# Side-chain swaps in an antibody against a ProQ/FINO family protein

A binder to this site on the ProQ/FINO family protein of *Ectothiorhodospira haloalkaliphila* faces a mixed chemical problem. Its helices and loops place hydrophobic side chains among acidic and basic ones, so covering a greasy patch also means accommodating the charges beside it.

Target sequence: MTQVPPLNARQRRIHARKQAIKWLKQRWPRVFAGQPVPLSLGANERILQARLEDPQAPPARSVKDALRWWVNQPPYLRRVAAGQPRRDLEGQEVEPVTSEHQAYARIRYREIKRRRDPEVATSGSS

Starting antibody Fv: VH: QVQLQESGPGLVKPSETLSVTCTVSGGSVSSSIYQWGWIRQPPGKGLEWIGSILASEYTFYNPSLKSRVTISVDTSKNQFSLKLSSVTAADTAVYYCARAEIDVSDVLLGGSSYVIPHWGQGTLVTVSS VL: DIQMTQSPSTLSASVGDSVTITCRASQSIRFLLAWYQQKPGKAPKLLIYKASTLESGVPSRFSGSGSGTEFTLTISSLQPDDFATYYCQQSYSDSKTFGQGTKLEIK

Predicted structure:
């Protein structure tokens, strides 16, 4: 008889985030299911509002974690940095990415690439 | 508790460069979570955002002023500075330095949060012959 | 460029009154609006951001509402300390435009 061990706190958060990403992809496939697109202003507020109206929606914390994870991924950052138009949750172009927001995406993208490249200094022996 | 203090020339001649410095205490200009900004107010008039700088030295400028504005940071003195070139009487104003808070993930989600909870006291700069 | 127009320009009221100040944007700024209070000779003080979120330490008699192009600041039960000039600011565009201000005066 096999017993599945309970998840620890960190594993529970990762699991909940993955479930919230699934929910986002199912609920708004035009912006989450395919190639990433820059999200419209206030998309997170609309998503959190829709969560309140959906009895099967994940907890707010899990949705916030999923959205923060999603927008920090390199494919998303590249599209914001390139100035691709922001799209609403129905997939319609609604507004440009400002030059300021493009700059933040470039800065964050370089930060992530730098962390991946210099692994030697921090991962030493254990 | 962060405190911001402007120091400037008081009087600048037309066509010259206006220069104001903000000294930060109780915090660090090297902090990566803040924008360090400049706002001005002509006497008896409203407020105008000029621009801001990150610790990484990225700058953001009001498009209407961009051609004349330079903002810089001096981490060794814990200061940031504004230079405005080719001034006229229209540049007479109280100049405020500010610390703005930005959540980059909110920016990436399409939220703008240029929110200015911390202001200096302001310094008047008069452009006159 | 986004223009921000406040109304009224001047408002007279008494201690204990409730007042509403309006800010109108020339195009939609979604919810990206902040309200500031400024007293003579002082720097502005942040009251509200994202249209309706109170800044820490701001009394609950201040409230904000609106989205798109129409926004309001409501001050209920005016206190002597509330007589000041109020500014809205959009952060939707790179210009981060302020309104021209509303002066709230004691009647």
């Amino acid at each position: 008889m096999t017993q599945v061990p309970p998840l620890n706190a960190r594993q529970r958060r990762i699991h909940a985030r993955k479930q919230a990403i699934k929910w986002l992809k199912q609920r708004w496939p035009r912006v989450f299911a395919g190639q990433p697109v820059p999200l419209s202003l206030g998309a997170n507020e609309r998503i959190l509002q829709a969560r309140l109206e959906d009895p099967q929606a994940p907890p707010a914390r899990s949705v916030k974690d999923a959205l923060r994870w999603w927008v920090n991924q390199p494919p998303y950052l590249r599209r914001v940095a390139a100035g691709q138009p922001r799209r609403d949750l129905e997939g319609q172009e609604v507004e440009p990415v400002t030059s300021e927001h493009q700059a933040y995406a470039r800065i964050r993208y370089r930060e992530i690439k730098r962390r991946r490249d210099p692994e030697v200094a921090t991962s030493g022996s254990s | 508790q962060v405190q911001l203090q402007e120091s400037g020339p008081g009087l600048v001649k037309p066509s010259e460069t206006l220069s104001v410095t903000c000294t930060v205490s109780g915090g660090s200009v090297s902090s990566s979570i803040y924008q360090w900004g400049w706002i001005r107010q002509p006497p008896g008039k409203g407020l105008e955002w000029i621009g801001s700088i990150l610790a990484s030295e990225y700058t953001f400028y009001n498009p209407s002023l961009k051609s004349r504005v330079t903002i810089s940071v001096d981490t060794s003195k814990n200061q940031f500075s504004l230079k405005l070139s080719s001034v006229t009487a229209a540049d007479t104003a109280v100049y405020y330095c500010a610390r703005a808070e930005i959540d980059v993930s909110d920016v990436l989600l399409g939220g703008s949060s240029y929110v200015i909870p911390h202001w200096g006291q302001g310094t008047l700069v008069t452009v006159s012959s | 460029d986004i223009q921000m127009t406040q109304s009224p320009s001047t408002l007279s009221a008494s201690v204990g009154d409730s007042v509403t100040i309006t800010c109108r944007a020339s195009q939609s700024i979604r919810f990206l609006l902040a309200w500031y209070q400024q007293k003579p000779g002082k720097a502005p003080k942040l009251l509200i951001y994202k249209a309706s979120t109170l800044e820490s330490g701001v009394p609950s008699r201040f409230s904000g509402s609106g989205s798109g192009t129409e926004f309001t600041l409501t001050i209920s039960s005016l206190q002597p300390d509330d007589f000041a000039t109020y500014y809205c600011q959009q952060s939707y565009s790179d210009s981060k435009t302020f309104g021209q201000g509303t002066k709230l005066e004691i009647k």

All structures and outcomes here came from computation, not experiment. Numbering runs sequentially along each chain. Antibody residues are labelled heavy-chain or light-chain, and unlabelled residues belong to the target. Each mutant was built on, and compared with, the current lead, initially the starting antibody.

## Heavy-chain D106P

In the D106P mutant, binding was predicted to be weaker than in the current lead. Neither residue at this CDR-H3 position held a steady target contact. Elsewhere, some contacts formed, but heavy-chain Tyr58 lost Ile107 and Arg110. Proline restricts the backbone and may have shifted the fit.

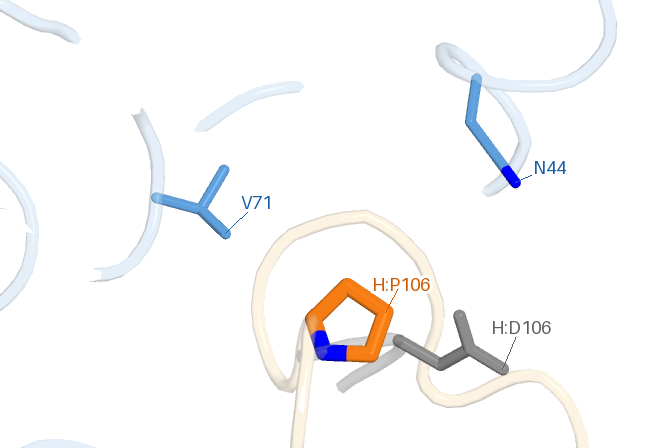
Heavy-chain D106P near Asn44 and Val71, with the old side chain gray, the new one orange and target residues blue. Dashes in these pictures mark polar contacts in a single prediction; the description keeps to bonds found in a majority of the models.

## Heavy-chain S32R

The predicted outcome for S32R was a gain of affinity. In CDR-H1, serine had made no steady contact, whereas the longer arginine reached Ile107. Heavy-chain Leu54 also met Ile107, and heavy-chain Glu57 formed a salt bridge with Arg110. These gains apparently outweighed the nearby like charge of Arg114. This mutant became the current lead.

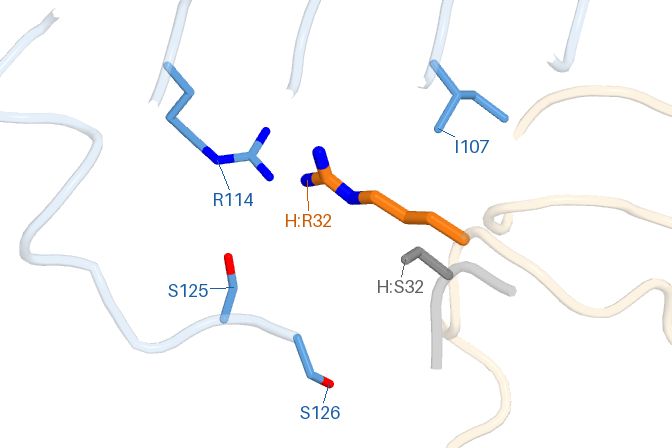
Heavy-chain S32R with Ile107 and Arg114, the old binder superimposed on the new pose.

## Heavy-chain D106P on the S32R background

By the model's reckoning, this mutant was a far weaker binder. Aspartate had only grazed Asn44, yet with proline no reliable complex emerged. Both proline results suggested that the loop's backbone shape mattered here.

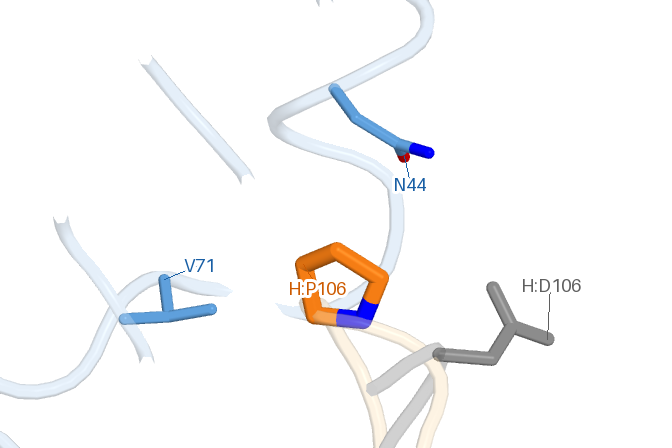
Heavy-chain D106P overlaid on the earlier pose, near Asn44 and Val71.

## Heavy-chain Q35M + heavy-chain S105W + light-chain R30K

In this mutant, predicted binding was about as strong as before. Methionine rested against Glu100 but lacked glutamine's hydrogen bonds to Glu100 and Tyr104. Tryptophan replaced serine's hydrogen bond to Arg68 with packing, while lysine preserved arginine's contacts with Leu41 and Glu95. Gains and losses may have cancelled, and the lead stayed unchanged.

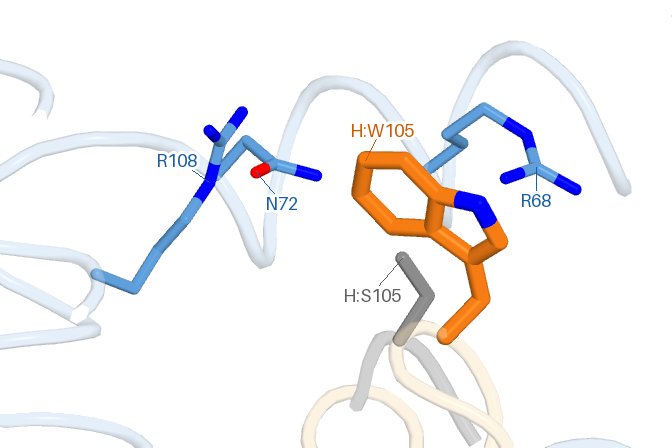
Heavy-chain S105W with Arg68, Asn72 and Arg108.

## Heavy-chain I102T

For I102T, the prediction was a loss of affinity. Both CDR-H3 side chains packed against Tyr104, so the contacts did not explain the drop. Smaller, more polar threonine may have covered the ring less well.

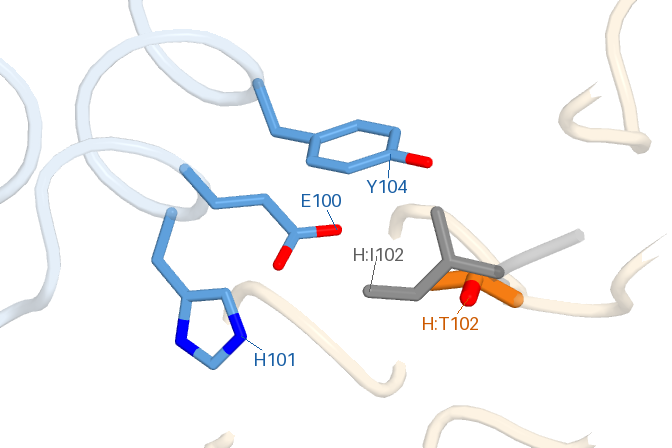
Heavy-chain I102T with Glu100, His101 and Tyr104.

## Heavy-chain S105G + light-chain D94L + light-chain K96S

The model judged this mutant a far weaker binder and could not place it confidently. The swaps removed serine's hydrogen-bonding group at Arg68, the aspartate bonded to Ser99 and the Glu100 backbone, and the lysine paired with Glu100. No single swap could be blamed.

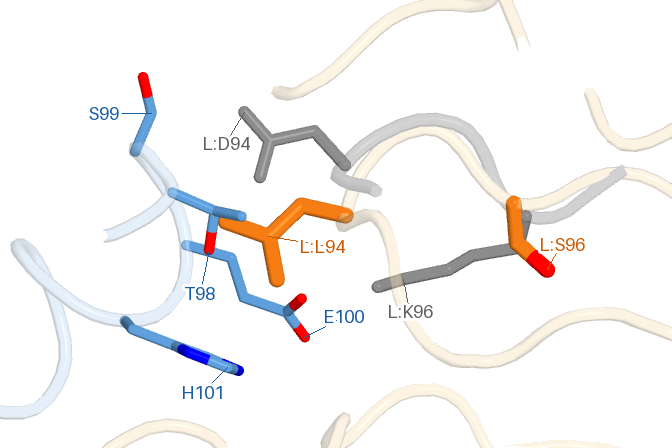
Light-chain D94L + K96S overlaid on the earlier pose, near Ser99 and Glu100.

## Heavy-chain S105H

With S105H, the computed association was weaker. Histidine kept the hydrogen bond to Arg68 and added packing. However, heavy-chain Arg32 and Leu54 lost Ile107, and the Arg110 salt bridge broke, so a local gain seemed to carry a distant cost.

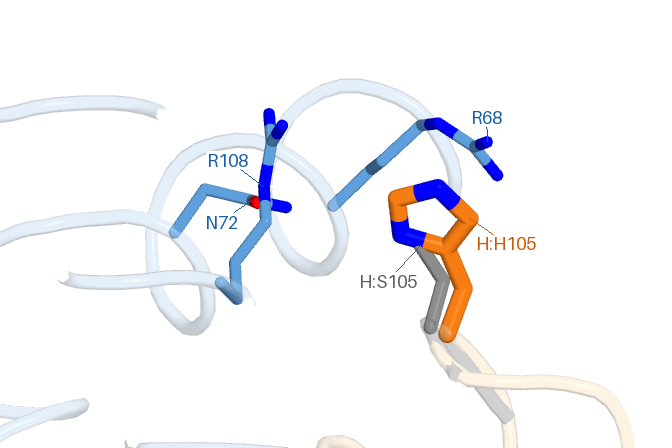
Heavy-chain S105H with Arg68, Asn72 and Arg108.

## Heavy-chain G110H

The predicted result of G110H was a large loss of affinity. Glycine had joined CDR-H3 to Gly42 through a hydrogen bond between backbones. Histidine engaged Asn44 instead, and contacts with Ile107, Glu100 and Arg110 were lost elsewhere. The close backbone approach probably left little room for a side chain.

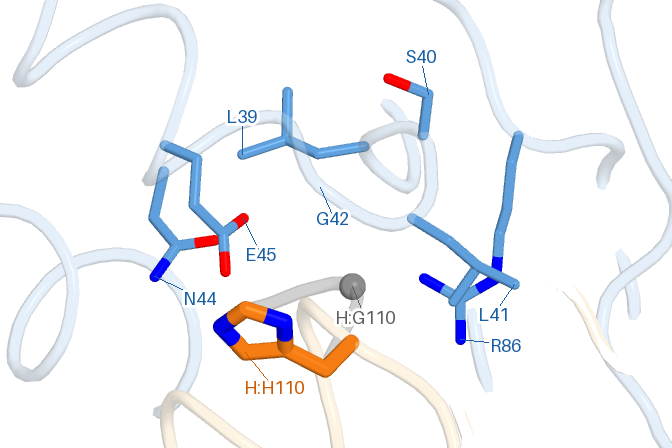
Heavy-chain G110H with Leu41, Gly42 and Asn44.

## Heavy-chain S105W + heavy-chain P117K + light-chain R30K

By the model's estimate, this mutant was a stronger binder. Tryptophan now lay across Lys64, Leu67 and Arg68, where a broad ring can cover both leucine and the hydrocarbon stems of basic residues. Light-chain Lys30 kept arginine's contacts and added packing on Glu95, while heavy-chain position 117 made no steady contact before or after.

The earlier triple mutant shared two of these swaps, so adding P117K or retaining heavy-chain Gln35 could have made the difference. All three swaps were carried forward as the current lead.

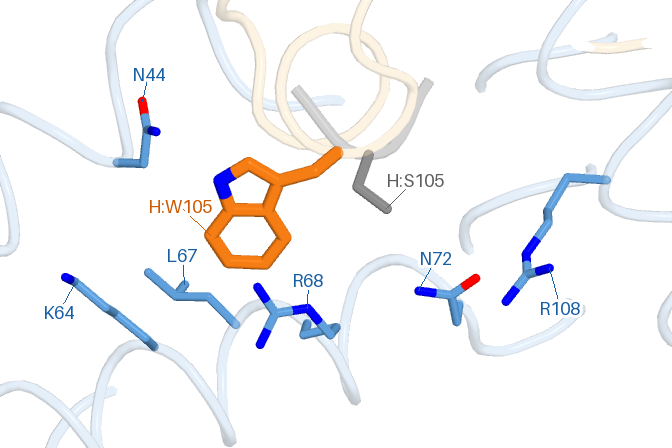
Heavy-chain S105W with Lys64, Leu67 and Arg68.

## Light-chain D94I

In the D94I mutant, binding was predicted to be far weaker. This CDR-L3 aspartate had hydrogen-bonded to Ser99 and to the backbones of Ser99 and Glu100. Isoleucine, whose side chain cannot hydrogen-bond, hardly reached either. Removing the like charge beside Glu100 evidently did not compensate.

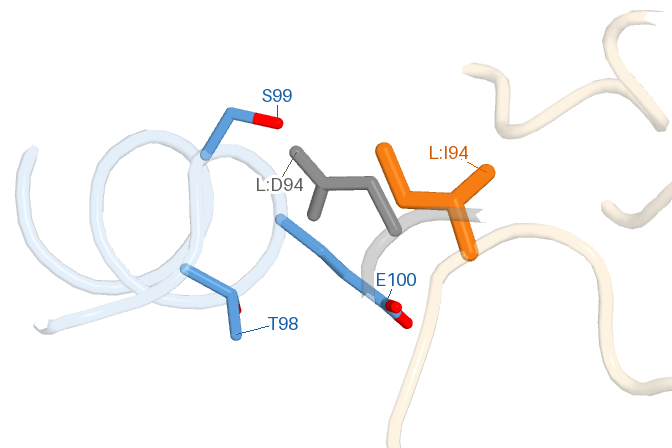
Light-chain D94I with Thr98, Ser99 and Glu100.

## Heavy-chain W105Q + light-chain K30W + light-chain Y92S

The forecast for this combination was a large loss of affinity. Glutamine retained only Arg68 of tryptophan's three partners. Light-chain Trp30 added packing on Arg46 but gave up the Glu95 salt bridge and the bond to Leu41's backbone. Serine lost tyrosine's hold on Leu41 and Glu95. Any of these changes could have contributed.

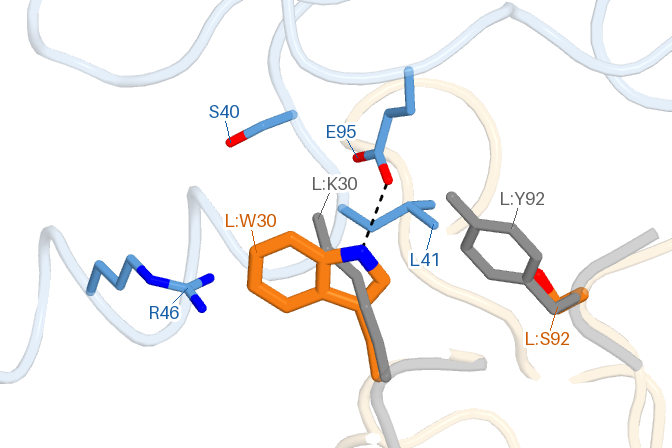
Light-chain K30W + Y92S with Leu41, Arg46 and Glu95.

## Heavy-chain A55Q

The model rated A55Q about as good a binder as the current lead. In CDR-H2, alanine had brushed Ile107 and glutamine packed against it, perhaps adding little to an already covered residue. The swap was not kept.

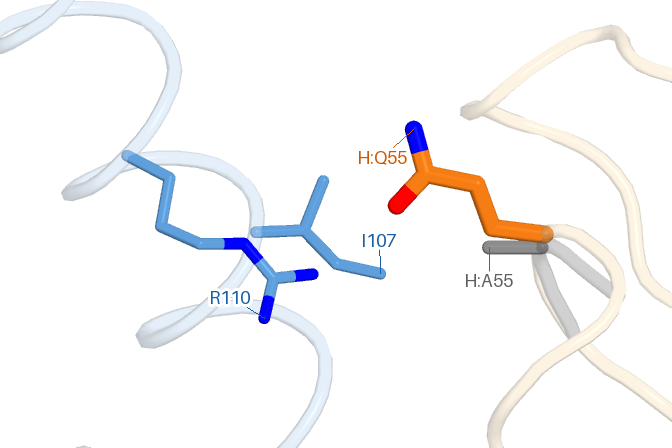
Heavy-chain A55Q with Ile107 and Arg110.

## Heavy-chain I33L + heavy-chain F60Y + light-chain K30V

Here the computed binding was far weaker, and no dependable pose was found. Isoleucine had skimmed Tyr104, phenylalanine had packed on Glu100, and lysine had held Leu41 and Glu95. Valine cannot form that lysine's salt bridge, although its share of the loss remained unknown.

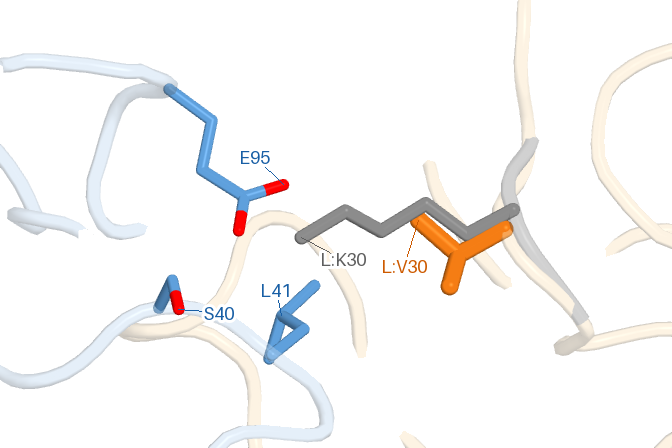
Light-chain K30V overlaid on the earlier pose, near Leu41 and Glu95.

## Heavy-chain W105S

Reverting to serine gave a large predicted loss of affinity. Packing across Lys64, Leu67 and Arg68 shrank to a faint touch on Arg68, and contacts with Ile107 and Arg110 were lost elsewhere. This single swap showed that the current lead depended on its tryptophan.

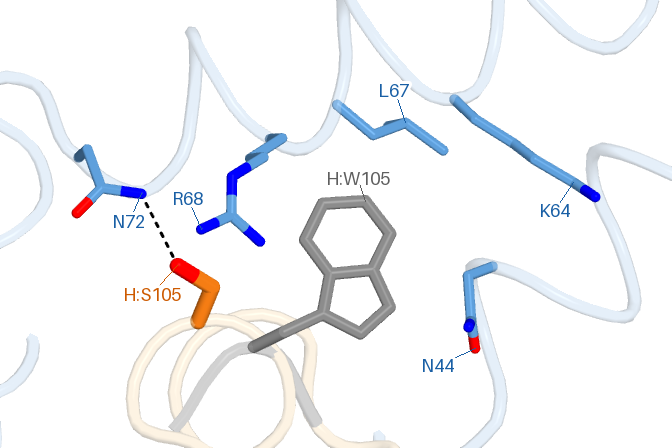
Heavy-chain W105S with Lys64, Leu67 and Arg68.

## Heavy-chain S28Y

By the model's reckoning, S28Y bound about as well as the current lead. Neither side chain made a steady target contact from this CDR-H1 position, which likely explained the indifference. Serine stayed.

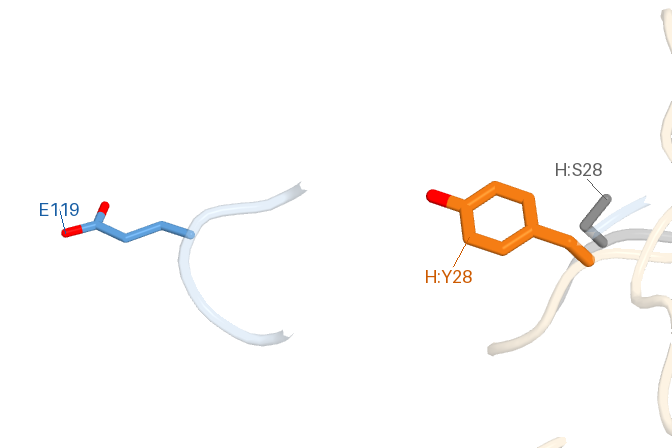
Heavy-chain S28Y with Glu119.

## Light-chain D94T

In the D94T mutant, predicted binding was about unchanged. Threonine kept hydrogen bonds to Ser99 and the Glu100 backbone, though bonds to Tyr104 and Gly42 disappeared elsewhere. The contrast with similarly branched isoleucine suggested that hydrogen bonding mattered here more than charge. The lead retained aspartate.

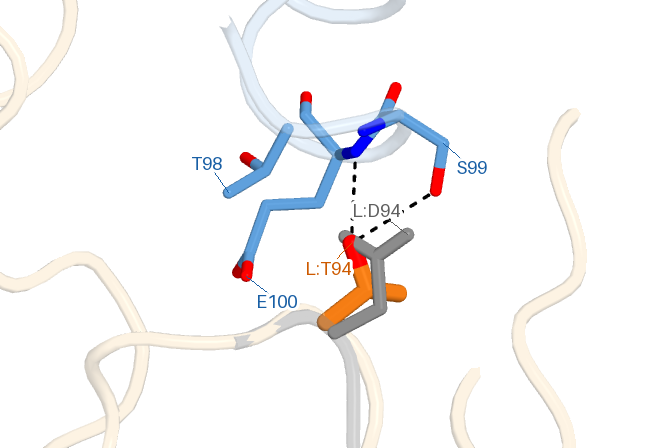
Light-chain D94T with Thr98, Ser99 and Glu100.

## Heavy-chain L54R + L108I + G111N

The predicted outcome was a large loss of affinity. Arginine kept Tyr104 but lost Ile107. Isoleucine held Val71 and the backbone bond to Tyr76 but lost leucine's packing on Leu77 and Ala105. Asparagine lacked glycine's slight contact with Leu41 and Gly42. Poorer hydrophobic fit was a plausible cause, though no swap was tested alone.

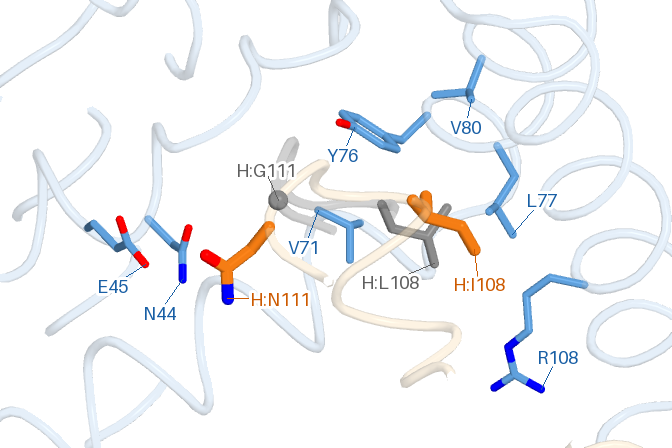
Heavy-chain L108I + G111N with Asn44, Val71, Tyr76 and Leu77.

## The final design

The best design carried heavy-chain S32R + S105W + P117K and light-chain R30K. It was predicted to bind far better than the starting antibody, through a confidently modelled interface in which heavy-chain Arg32 also formed a salt bridge with Glu111.

Final sequence: VH: QVQLQESGPGLVKPSETLSVTCTVSGGSVSSRIYQWGWIRQPPGKGLEWIGSILASEYTFYNPSLKSRVTISVDTSKNQFSLKLSSVTAADTAVYYCARAEIDVWDVLLGGSSYVIKHWGQGTLVTVSS VL: DIQMTQSPSTLSASVGDSVTITCRASQSIKFLLAWYQQKPGKAPKLLIYKASTLESGVPSRFSGSGSGTEFTLTISSLQPDDFATYYCQQSYSDSKTFGQGTKLEIK

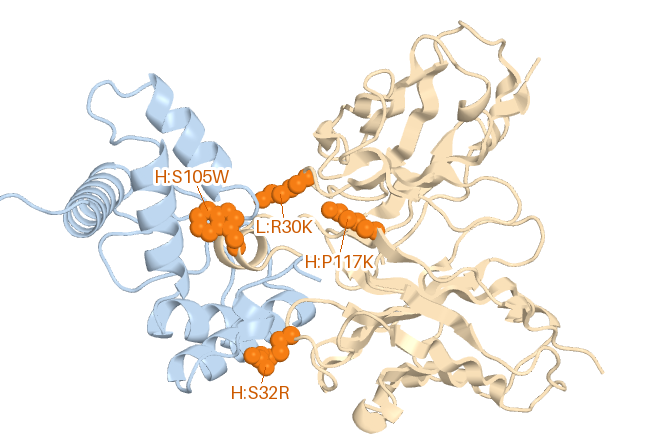
The final complex, with the target pale blue, the antibody pale orange and side chains that differ from the start as orange spheres.

## What this target wants

The predictions favored broad packing from CDR-H3: heavy-chain Trp105 across Lys64, Leu67 and Arg68, and heavy-chain Ile102 against Tyr104. Heavy-chain Leu108 and Leu109 covered the patch around Val71, though neither was tested alone. The long heavy-chain Arg32 was preferred over serine at Ile107, alongside heavy-chain Leu54.

The favored designs also satisfied the polar surroundings, with a hydrogen-bonding aspartate or threonine at light-chain 94 for Ser99 and the Glu100 backbone. They retained a basic residue at light-chain 30 and light-chain Tyr92 for Leu41 and Glu95, with light-chain Lys96 and heavy-chain Gln35 facing Glu100.

The predictions argued against proline at heavy-chain 106, bulk in place of heavy-chain Gly110, a hydrophobic side chain at light-chain 94, and shrinking heavy-chain Ile102 or Trp105.